The target is a STAS domain-containing protein from Rhizobiaceae, possibly just one domain of it: MTVSVVDNSIRLTGPCGVEEVETLVGYMDLHPDLYIDLSAATTIHTALWQAMMVFRPSIRGTPASSSISDKVFAELTANLGESR

The starting binder is an antibody Fv: VH: EVQLVESGGGLVQPGGSLRLSCAASGFHFMFYTMNWVRQAPGKGLEWVGEIGPFYKGGTTHYAESVKGRFTISRDDSKNSLYLQMNSLKTEDTAVYYCARMYLTAVPGYVHYEGLDPWGQGTTVTVSS VL: DIVMTQTPLSLSVTPGQPASISCKSSQSLVDSYGTNDLNWVLQKPGQSPQRLIYEASNRASGVPDRFSGSGSGTDFTLKISRVEAEDVGVYYCMQIYGLITFGQGTKLEIK

Folding the sequences together gives this model.
């Protein structure tokens, strides 16, 4: 499992492909107050990033991806998330 | 509030065309498979077709009774679903509903929980 | 297409008594995860359809516990333990294993 609920968070673990989009959407739609934990993720498919940009959950951590697009998306989603 | 509202129904002659719309609100429309279902007067429910979300290729499927005559499309920027109906027949007279394929997630699995919500429907009458 | 057959097509029940509706599919509805892709839907008079049961036996949110679904494979049953006046309407089984198809509907009336 690469998208799971752990300790009041939605955690992305390892490589997260397009097949995880429905799981992530299902969690975010039912649990709009949970933050997304990216600290254990390696790569994240663009559709998952799009879901996070649309739902605008609170984001914690950054993926260990070497991809420039993942780094840019992580920066953008962190800035869109609500924080005080 | 999750809501679907159909519009565009009316009276049309056989062989005519009509375009139905379904406006979605209260959920992130672009991520869900959407469906059209119809109900002829005094009859049961009949599935018309579906259109998948962008990450599933936006793929459409149709009931055999409408294939080649009806086209489903969506505009995710407008949260809108459409049904283009061509070469209409008297058998196409029905109330047309749009409906979302609802899903939830648990660890390791996505539950497809059926059609929810349904719109209130829009009436199409094909009559000479 | 997967053919869904409901029995009975009409049911008249005294309030407080149980009701049972059968649905048979022309092929197994068990998916690769072992889940039965069978739903029950209710259409009350003058209203849009609403979901009742998903995955053969799970009640949708807000559905009273007097409704229960059971069965597997090709044979499914919806039971109402104590029918109330608000339960009148047409009940459809619906499969989502393949391209969606419905049973013919079962009209429930109060006697």
């Amino acid at each position: 499992m690469t998208v799971s609920v752990v300790d009041n968070s939605i955690r992305l673990t390892g490589p997260c492909g397009v097949e995880e989009v429905e799981t992530l959407v299902g969690y975010m739609d039912l649990h709009p107050d949970l933050y997304i934990d990216l600290s254990a993720a390696t790569t994240i498919h663009t559709a998952l990033w799009q879901a996070m940009m649309v739902f605008r959950p609170s984001i914690r951590g950054t993926p260990a991806s070497s991809s420039i697009s993942d780094k840019v998306f992580a920066e953008l989603t962190a800035n869109l998330g609500e924080s005080r | 509030e999750v809501q679907l509202v159909e519009s565009g129904g009316g009276l049309v002659q056989p062989g005519g065309s009509l375009r139905l719309s379904c406006a979605a609100s209260g959920f992130h429309f672009m991520f869900y498979t959407m469906n059209w279902v119809r109900q002829a007067p005094g009859k049961g429910l009949e599935w018309v077709g579906e259109i998948g979300p962008f990450y599933k290729g936006g793929t459409t499927h149709y009931a055999e009774s409408v294939k080649g005559r009806f086209t489903i499309s969506r505009d995710d920027s407008k949260n809108s679903l459409y049904l283009q109906m061509n070469s209409l027949k008297t058998e196409d007279t029905a109330v047309y509903y749009c409906a979302r394929m609802y899903l939830t997630a648990v660890p390791g699995y996505v539950h497809y929980e059926g059609l929810d919500p349904w719109g209130q429907g829009t009436t199409v009458t094909v009559s000479s | 297409d997967i053919v869904m057959t409901q029995t009975p097509l009409s049911l008249s029940v005294t309030p407080g008594q149980p009701a049972s509706i059968s649905c048979k599919s022309s092929q197994s509805l068990v998916d690769s995860y072992g889940t039965n892709d069978l739903n029950w839907v209710l259409q009350k008079p003058g209203q849009s359809p609403q979901r009742l049961i998903y995955e053969a036996s799970n009640r949708a949110s807000g559905v009273p516990d007097r409704f229960s679904g059971s069965g597997s494979g090709t044979d499914f049953t919806l039971k109402i333990s104590r029918v109330e006046a608000e339960d009148v309407g047409v009940y459809y089984c619906m499969q989502i294993y393949g391209l969606i198809t419905f049973g013919q509907g079962t009209k429930l009336e109060i006697k």

The site is mostly helical, with target V21, E22, T23, V25, G26 and Y27 in one stretch and A47, Q50, A51, V54 and F55 in another. Numbering runs sequentially along each chain, without an antibody scheme. All structures here are predicted, and the binding outcomes are computed from their interfaces rather than measured.

Q: Heavy-chain Y55, in CDR-H2, rests against target V21 and E22. Is Y55→I expected to enhance or reduce affinity?

A: It is expected to reduce it sharply, so the starting design stays. The variant cannot be placed reliably on the target. In this background, the interface may depend on the tyrosine's broad ring.

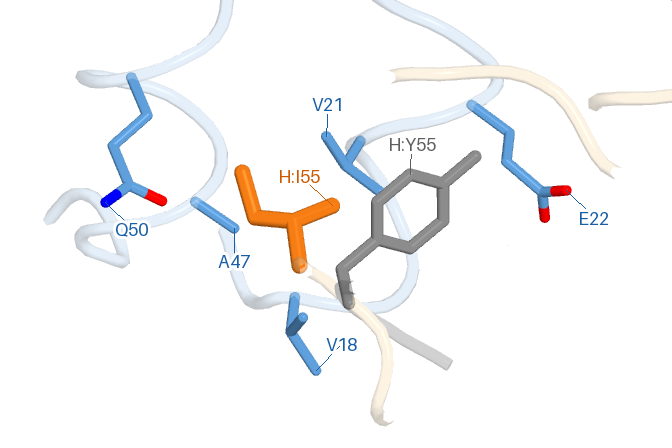
Heavy-chain Y55→I near target V21, E22 and A47, with the old side chain gray, the new one orange and target residues blue. Dashes in these pictures mark polar contacts in a single prediction; a bond that most other predictions lack is treated as absent in the text.

Q: Heavy-chain H28, in CDR-H1, lies against target V54 and F55. Does H28→F make a better binder?

A: No, a worse one is predicted, and H28 stays. The modelled placement is too uncertain to explain why, though histidine's size or polarity may matter.

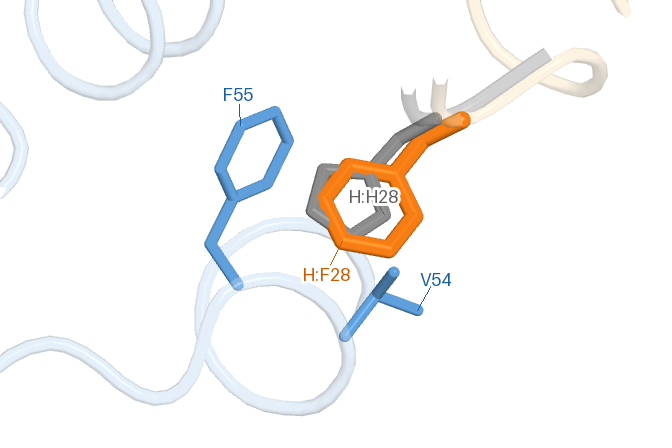
Heavy-chain H28→F beside target V54 and F55.

Q: Consider heavy-chain P107→D, in CDR-H3, where the proline only grazes target M1 and Y27. Does it raise, lower or preserve binding?

A: It raises predicted binding greatly, giving the best design so far. Heavy-chain D107 and G108 both gain backbone hydrogen bonds to target Y27. Proline is rigid and lacks a backbone NH, so replacing it plausibly lets the loop settle into this arrangement.

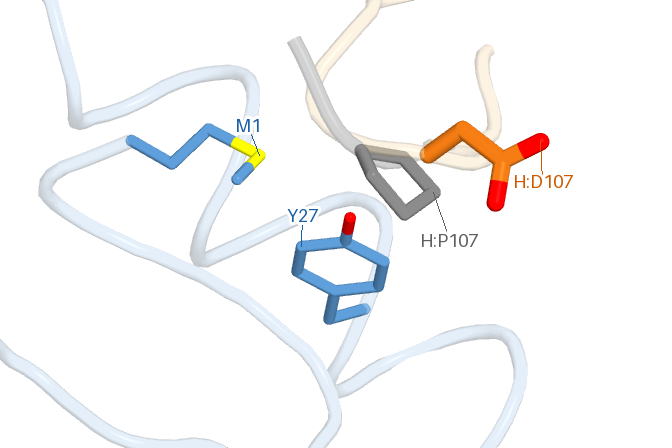
Heavy-chain P107→D beside target M1 and Y27.

Q: In CDR-H3, heavy-chain V106 now just brushes target Y27, and heavy-chain Y109 has no lasting contact. Might a design with V106→S and Y109→R bind more poorly?

A: No, it is predicted to bind better, and both edits carry forward. S106 still brushes target Y27, while R109 lightly touches target T23 and Y27. Heavy-chain L103 gains target V25, and heavy-chain V110 loses target T23. A more polar loop may sit better here, but neither edit can be credited alone.

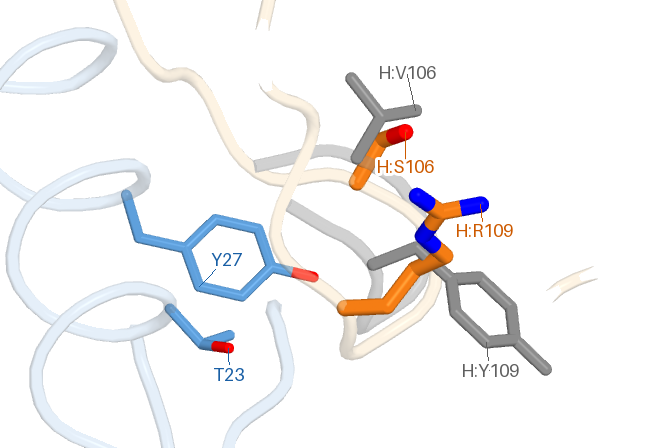
Heavy-chain V106→S and Y109→R near target T23 and Y27.

Q: Heavy-chain F31, in CDR-H1, covers target V25, A51, V54 and F55. Does F31→M hurt or help?

A: Neither, by prediction, so F31 stays. Methionine keeps all but target F55, and heavy-chain M30 picks up target V54. A flexible hydrophobic side chain seems adequate for this greasy patch.

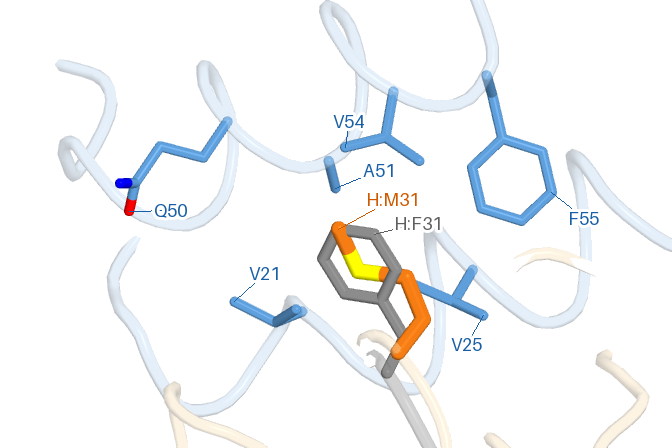
Heavy-chain F31→M among target V25, A51, V54 and F55.

Q: Heavy-chain L103, in CDR-H3, presses against target E22 and V25. Does the L103→F design retain, exceed or fall short of the binding of the best design so far?

A: It exceeds it in the prediction, and the edit is kept. F103 meets the same residues, perhaps filling the space more fully. Heavy-chain Y55 gains a hydrogen bond to target E22, while heavy-chain K56 stops packing there and heavy-chain Y32 lets go of target V25 and D29.

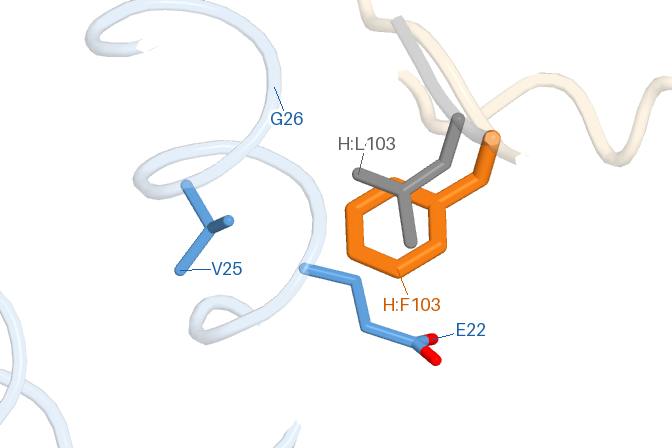
Heavy-chain L103→F beside target E22, V25 and G26.

Q: Neither heavy-chain G58 (CDR-H2) nor light-chain D37 (CDR-L1) consistently touches the target. Are G58→D and D37→Q together expected to enhance or reduce affinity?

A: They are expected to do neither and are dropped. Both positions remain out of contact. Heavy-chain V110 regains target T23, and heavy-chain Y55 loses its hydrogen bond.

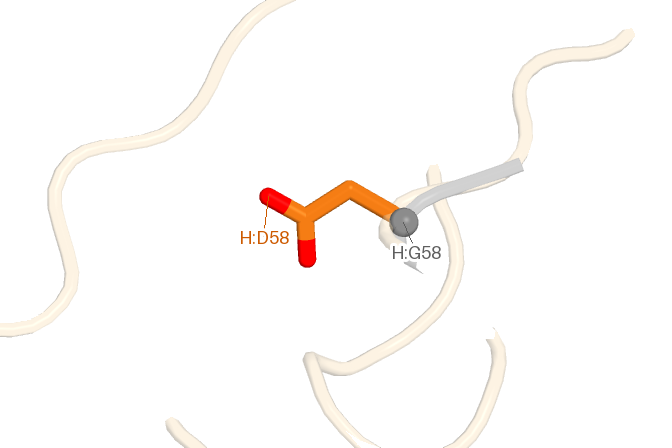
Close-up of heavy-chain G58→D.

Q: Heavy-chain E113, in CDR-H3, has no regular partner on the target. Does E113→Q make a better binder?

A: No, predicted binding is about the same, and E113 stays. Glutamine finds no partner either, suggesting this charge matters little.

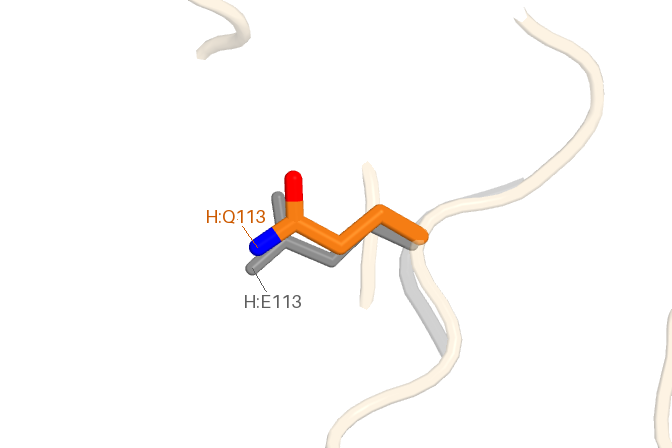
Close-up of heavy-chain E113→Q.

Q: Consider heavy-chain S106→Y, where the serine skims target Y27. Does it raise, lower or preserve binding?

A: It preserves modelled binding, and S106 stays. The ring also only skims Y27, so extra bulk apparently adds little. Heavy-chain D107 loses its backbone bond to that residue, while heavy-chain V110 reaches target T23.

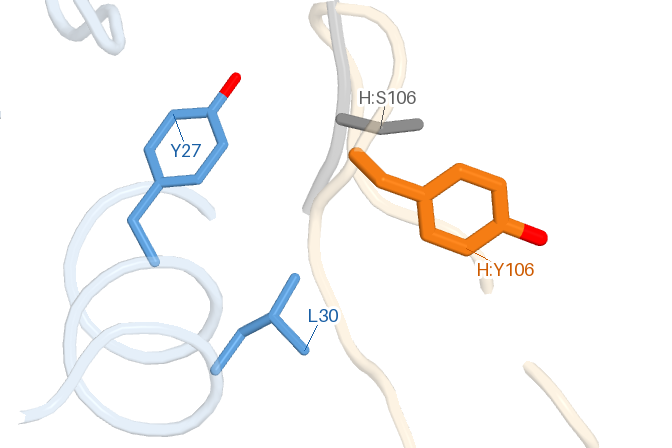
Heavy-chain S106→Y near target Y27 and L30.

Q: Heavy-chain F31 covers the greasy patch, and heavy-chain G108 makes a backbone hydrogen bond to target Y27. Might F31→M with G108→A bind more poorly?

A: No, similar binding is expected, and neither is adopted. M31 again misses target F55. A108 adds contact with target S4 and keeps the backbone bond, which apparently does not require glycine.

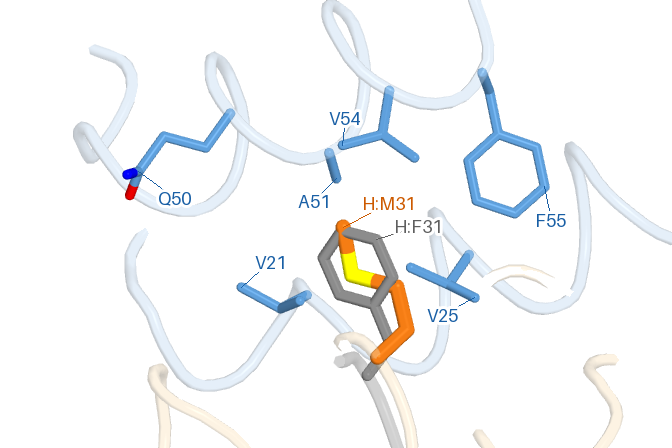
Heavy-chain F31→M with target V25, A51, V54 and F55.

Q: Light-chain L29, in CDR-L1, makes no sustained target contact. Does L29→V hurt or help?

A: Neither is predicted, so L29 stays. Valine also sits off the interface, which probably explains the indifference.

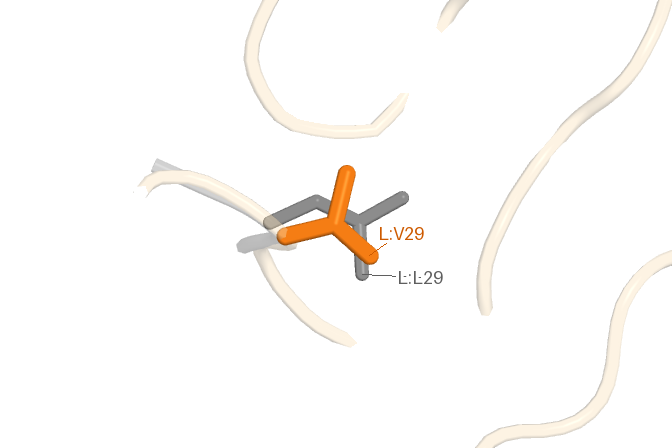
Close-up of light-chain L29→V.

Q: Heavy-chain T104, in CDR-H3, grazes target G26. Does T104→S retain, exceed or fall short of the binding of the best design so far?

A: It retains computed binding and is not carried forward. Serine loses that faint contact, which likely contributes little.

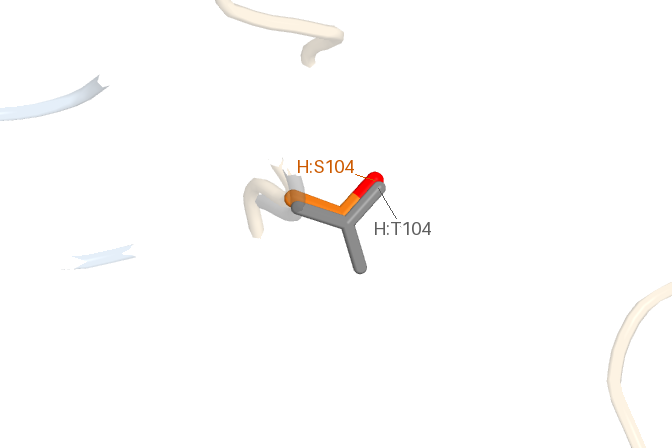
Close-up of heavy-chain T104→S.

Q: Heavy-chain F54 (CDR-H2) leans on target A47 and Q50, and heavy-chain A105 (CDR-H3) nestles against target T23, G26 and Y27. Are F54→D and A105→S expected to enhance or reduce affinity?

A: Neither is expected, and the pair is set aside. D54 falls out of contact, while S105 keeps its packing and hydrogen-bonds to the backbone of target E22 and T23. Heavy-chain Y55 trades target E22 for A47, and heavy-chain M30 and F31 gain target Q50 and V21, respectively. Gains may offset losses.

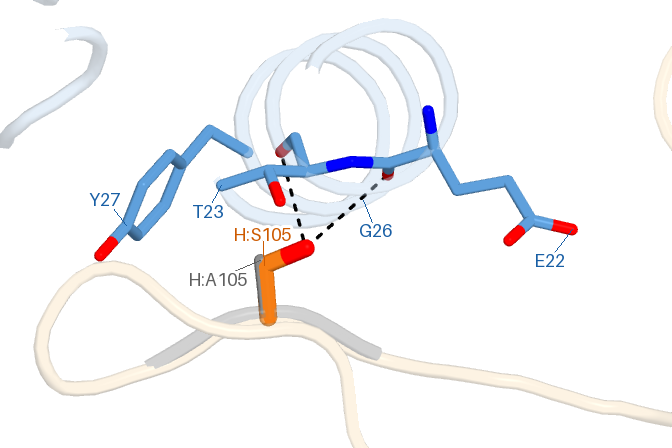
Heavy-chain A105→S among target E22, T23, G26 and Y27.

Q: Heavy-chain Y55 touches target V21 and hydrogen-bonds to target E22, while heavy-chain T104 grazes target G26. Do Y55→I and T104→S make a better binder?

A: No, the prediction is much the same, and neither is kept. I55 lies against target V21 and A47, and S104 loses contact. Heavy-chain K56 reaches target V21, heavy-chain V110 gains a backbone bond to target T23, and heavy-chain F54 leaves target Q50. Y55→I is costly in the starting design, so perhaps the reworked CDR-H3 now compensates.

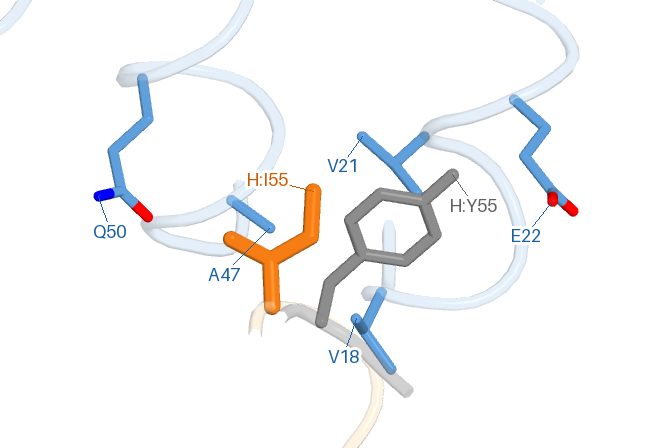
Heavy-chain Y55→I near target V21, E22 and A47.

Q: Consider heavy-chain F54→Y, whose original ring meets target A47 and Q50. Does it raise, lower or preserve binding?

A: It preserves predicted binding, and F54 stays. Tyrosine keeps the packing and hydrogen-bonds to target Q50, which heavy-chain M30 also reaches. That bond may merely replace one with water.

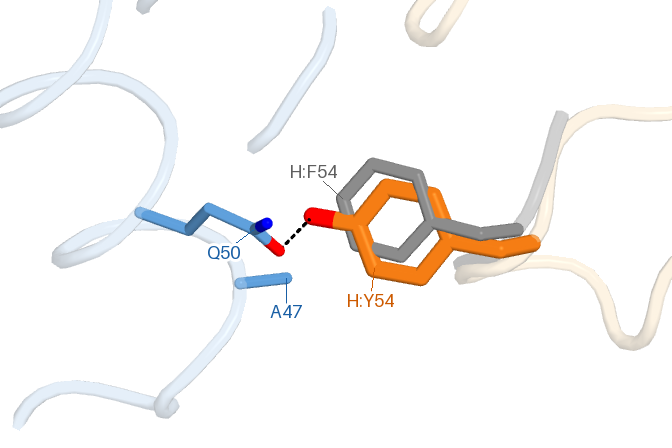
Heavy-chain F54→Y beside target A47 and Q50.

Q: Heavy-chain H28 contacts target V54 and F55, and heavy-chain S106 skims target Y27. Might H28→P with S106→K bind more poorly?

A: Yes, poorer binding is expected, and both are dropped. P28 keeps only target F55, while K106 still skims target Y27. Heavy-chain F31 trades target F55 for V21, heavy-chain Y55 loses its hydrogen bond, and heavy-chain V110 gains target T23. Disturbed CDR-H1 packing is a plausible cause, though the edits are not separated.

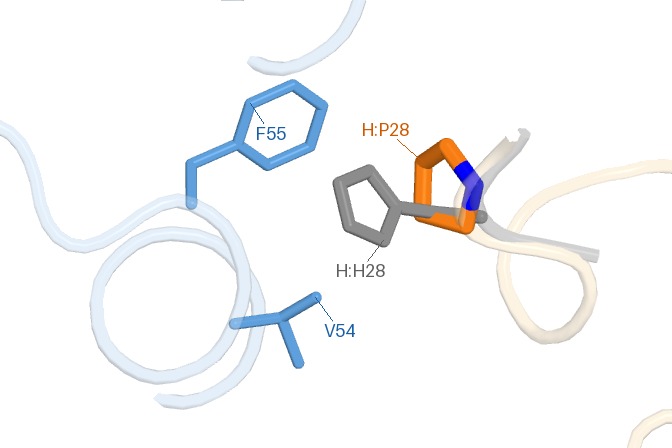
Heavy-chain H28→P beside target V54 and F55.

Q: Heavy-chain F103 sits against target E22 and V25. Does F103→N hurt or help?

A: It hurts predicted binding, so F103 stays. Asparagine loses target V25 and only brushes E22 and G26. Heavy-chain Y55 again loses its hydrogen bond as heavy-chain V110 gains target T23. A small polar group probably cannot replace the ring's hydrophobic surface.

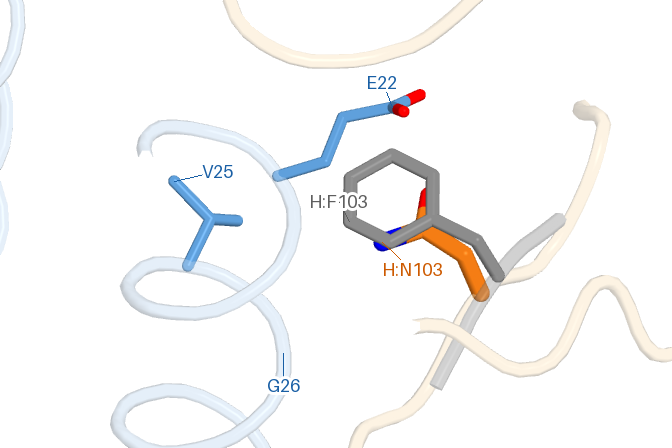
Heavy-chain F103→N beside target E22, V25 and G26.

Q: Heavy-chain K56, in CDR-H2, forms a salt bridge with target E22. Does K56→H retain, exceed or fall short of the binding of the best design so far?

A: It is predicted to retain it, and K56 stays. Histidine scarcely reaches target E22, and heavy-chain Y112 loses its hold there too. New packing by heavy-chain F31 on target V21 and heavy-chain Y55 on target A47 may compensate.

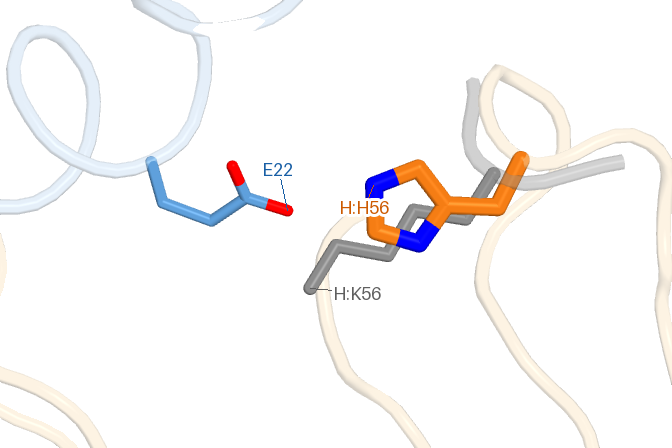
Heavy-chain K56→H beside target E22.

The best design overall carries heavy-chain L103→F, V106→S, P107→D and Y109→R. Its interface is confidently modelled, and it is predicted to bind far better than the start: VH: EVQLVESGGGLVQPGGSLRLSCAASGFHFMFYTMNWVRQAPGKGLEWVGEIGPFYKGGTTHYAESVKGRFTISRDDSKNSLYLQMNSLKTEDTAVYYCARMYFTASDGRVHYEGLDPWGQGTTVTVSS VL: DIVMTQTPLSLSVTPGQPASISCKSSQSLVDSYGTNDLNWVLQKPGQSPQRLIYEASNRASGVPDRFSGSGSGTDFTLKISRVEAEDVGVYYCMQIYGLITFGQGTKLEIK

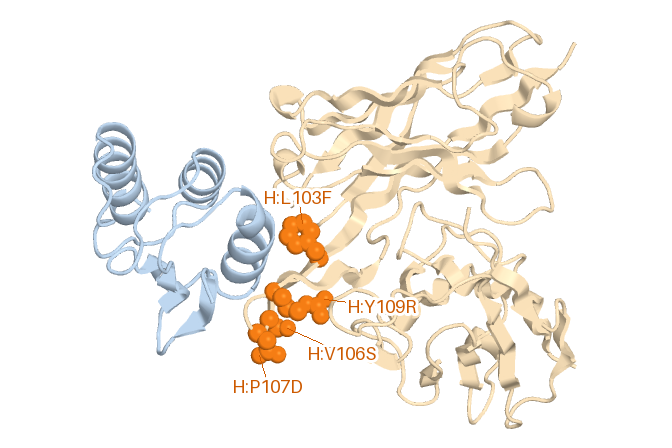
The final complex, with the target pale blue, the binder pale orange and side chains that differ from the start as orange spheres.

For this target, the predictions favor an interface carried by the heavy chain. They favor a large hydrophobic side chain at heavy-chain 103 against target E22 and V25, with phenylalanine the best tried. They also favor backbone hydrogen bonds from heavy-chain 107 and 108 to target Y27, with aspartate at 107 and the polar pair S106 and R109 alongside. Over target V54 and F55, they favor histidine at heavy-chain 28 and a hydrophobic residue, phenylalanine or methionine, at 31.

Heavy-chain Y55, K56, V110 and Y112 surround target E22, though individual polar bonds there appear exchangeable. Small heavy-chain A105 fits against target G26, and either aromatic tried at heavy-chain 54 suits target A47 and Q50. On the heavy chain, the predictions argue against proline at 107, asparagine at 103, phenylalanine at 28, P28 paired with K106, and isoleucine at 55 with the starting CDR-H3. Edits that stay out of contact with the target make little predicted difference.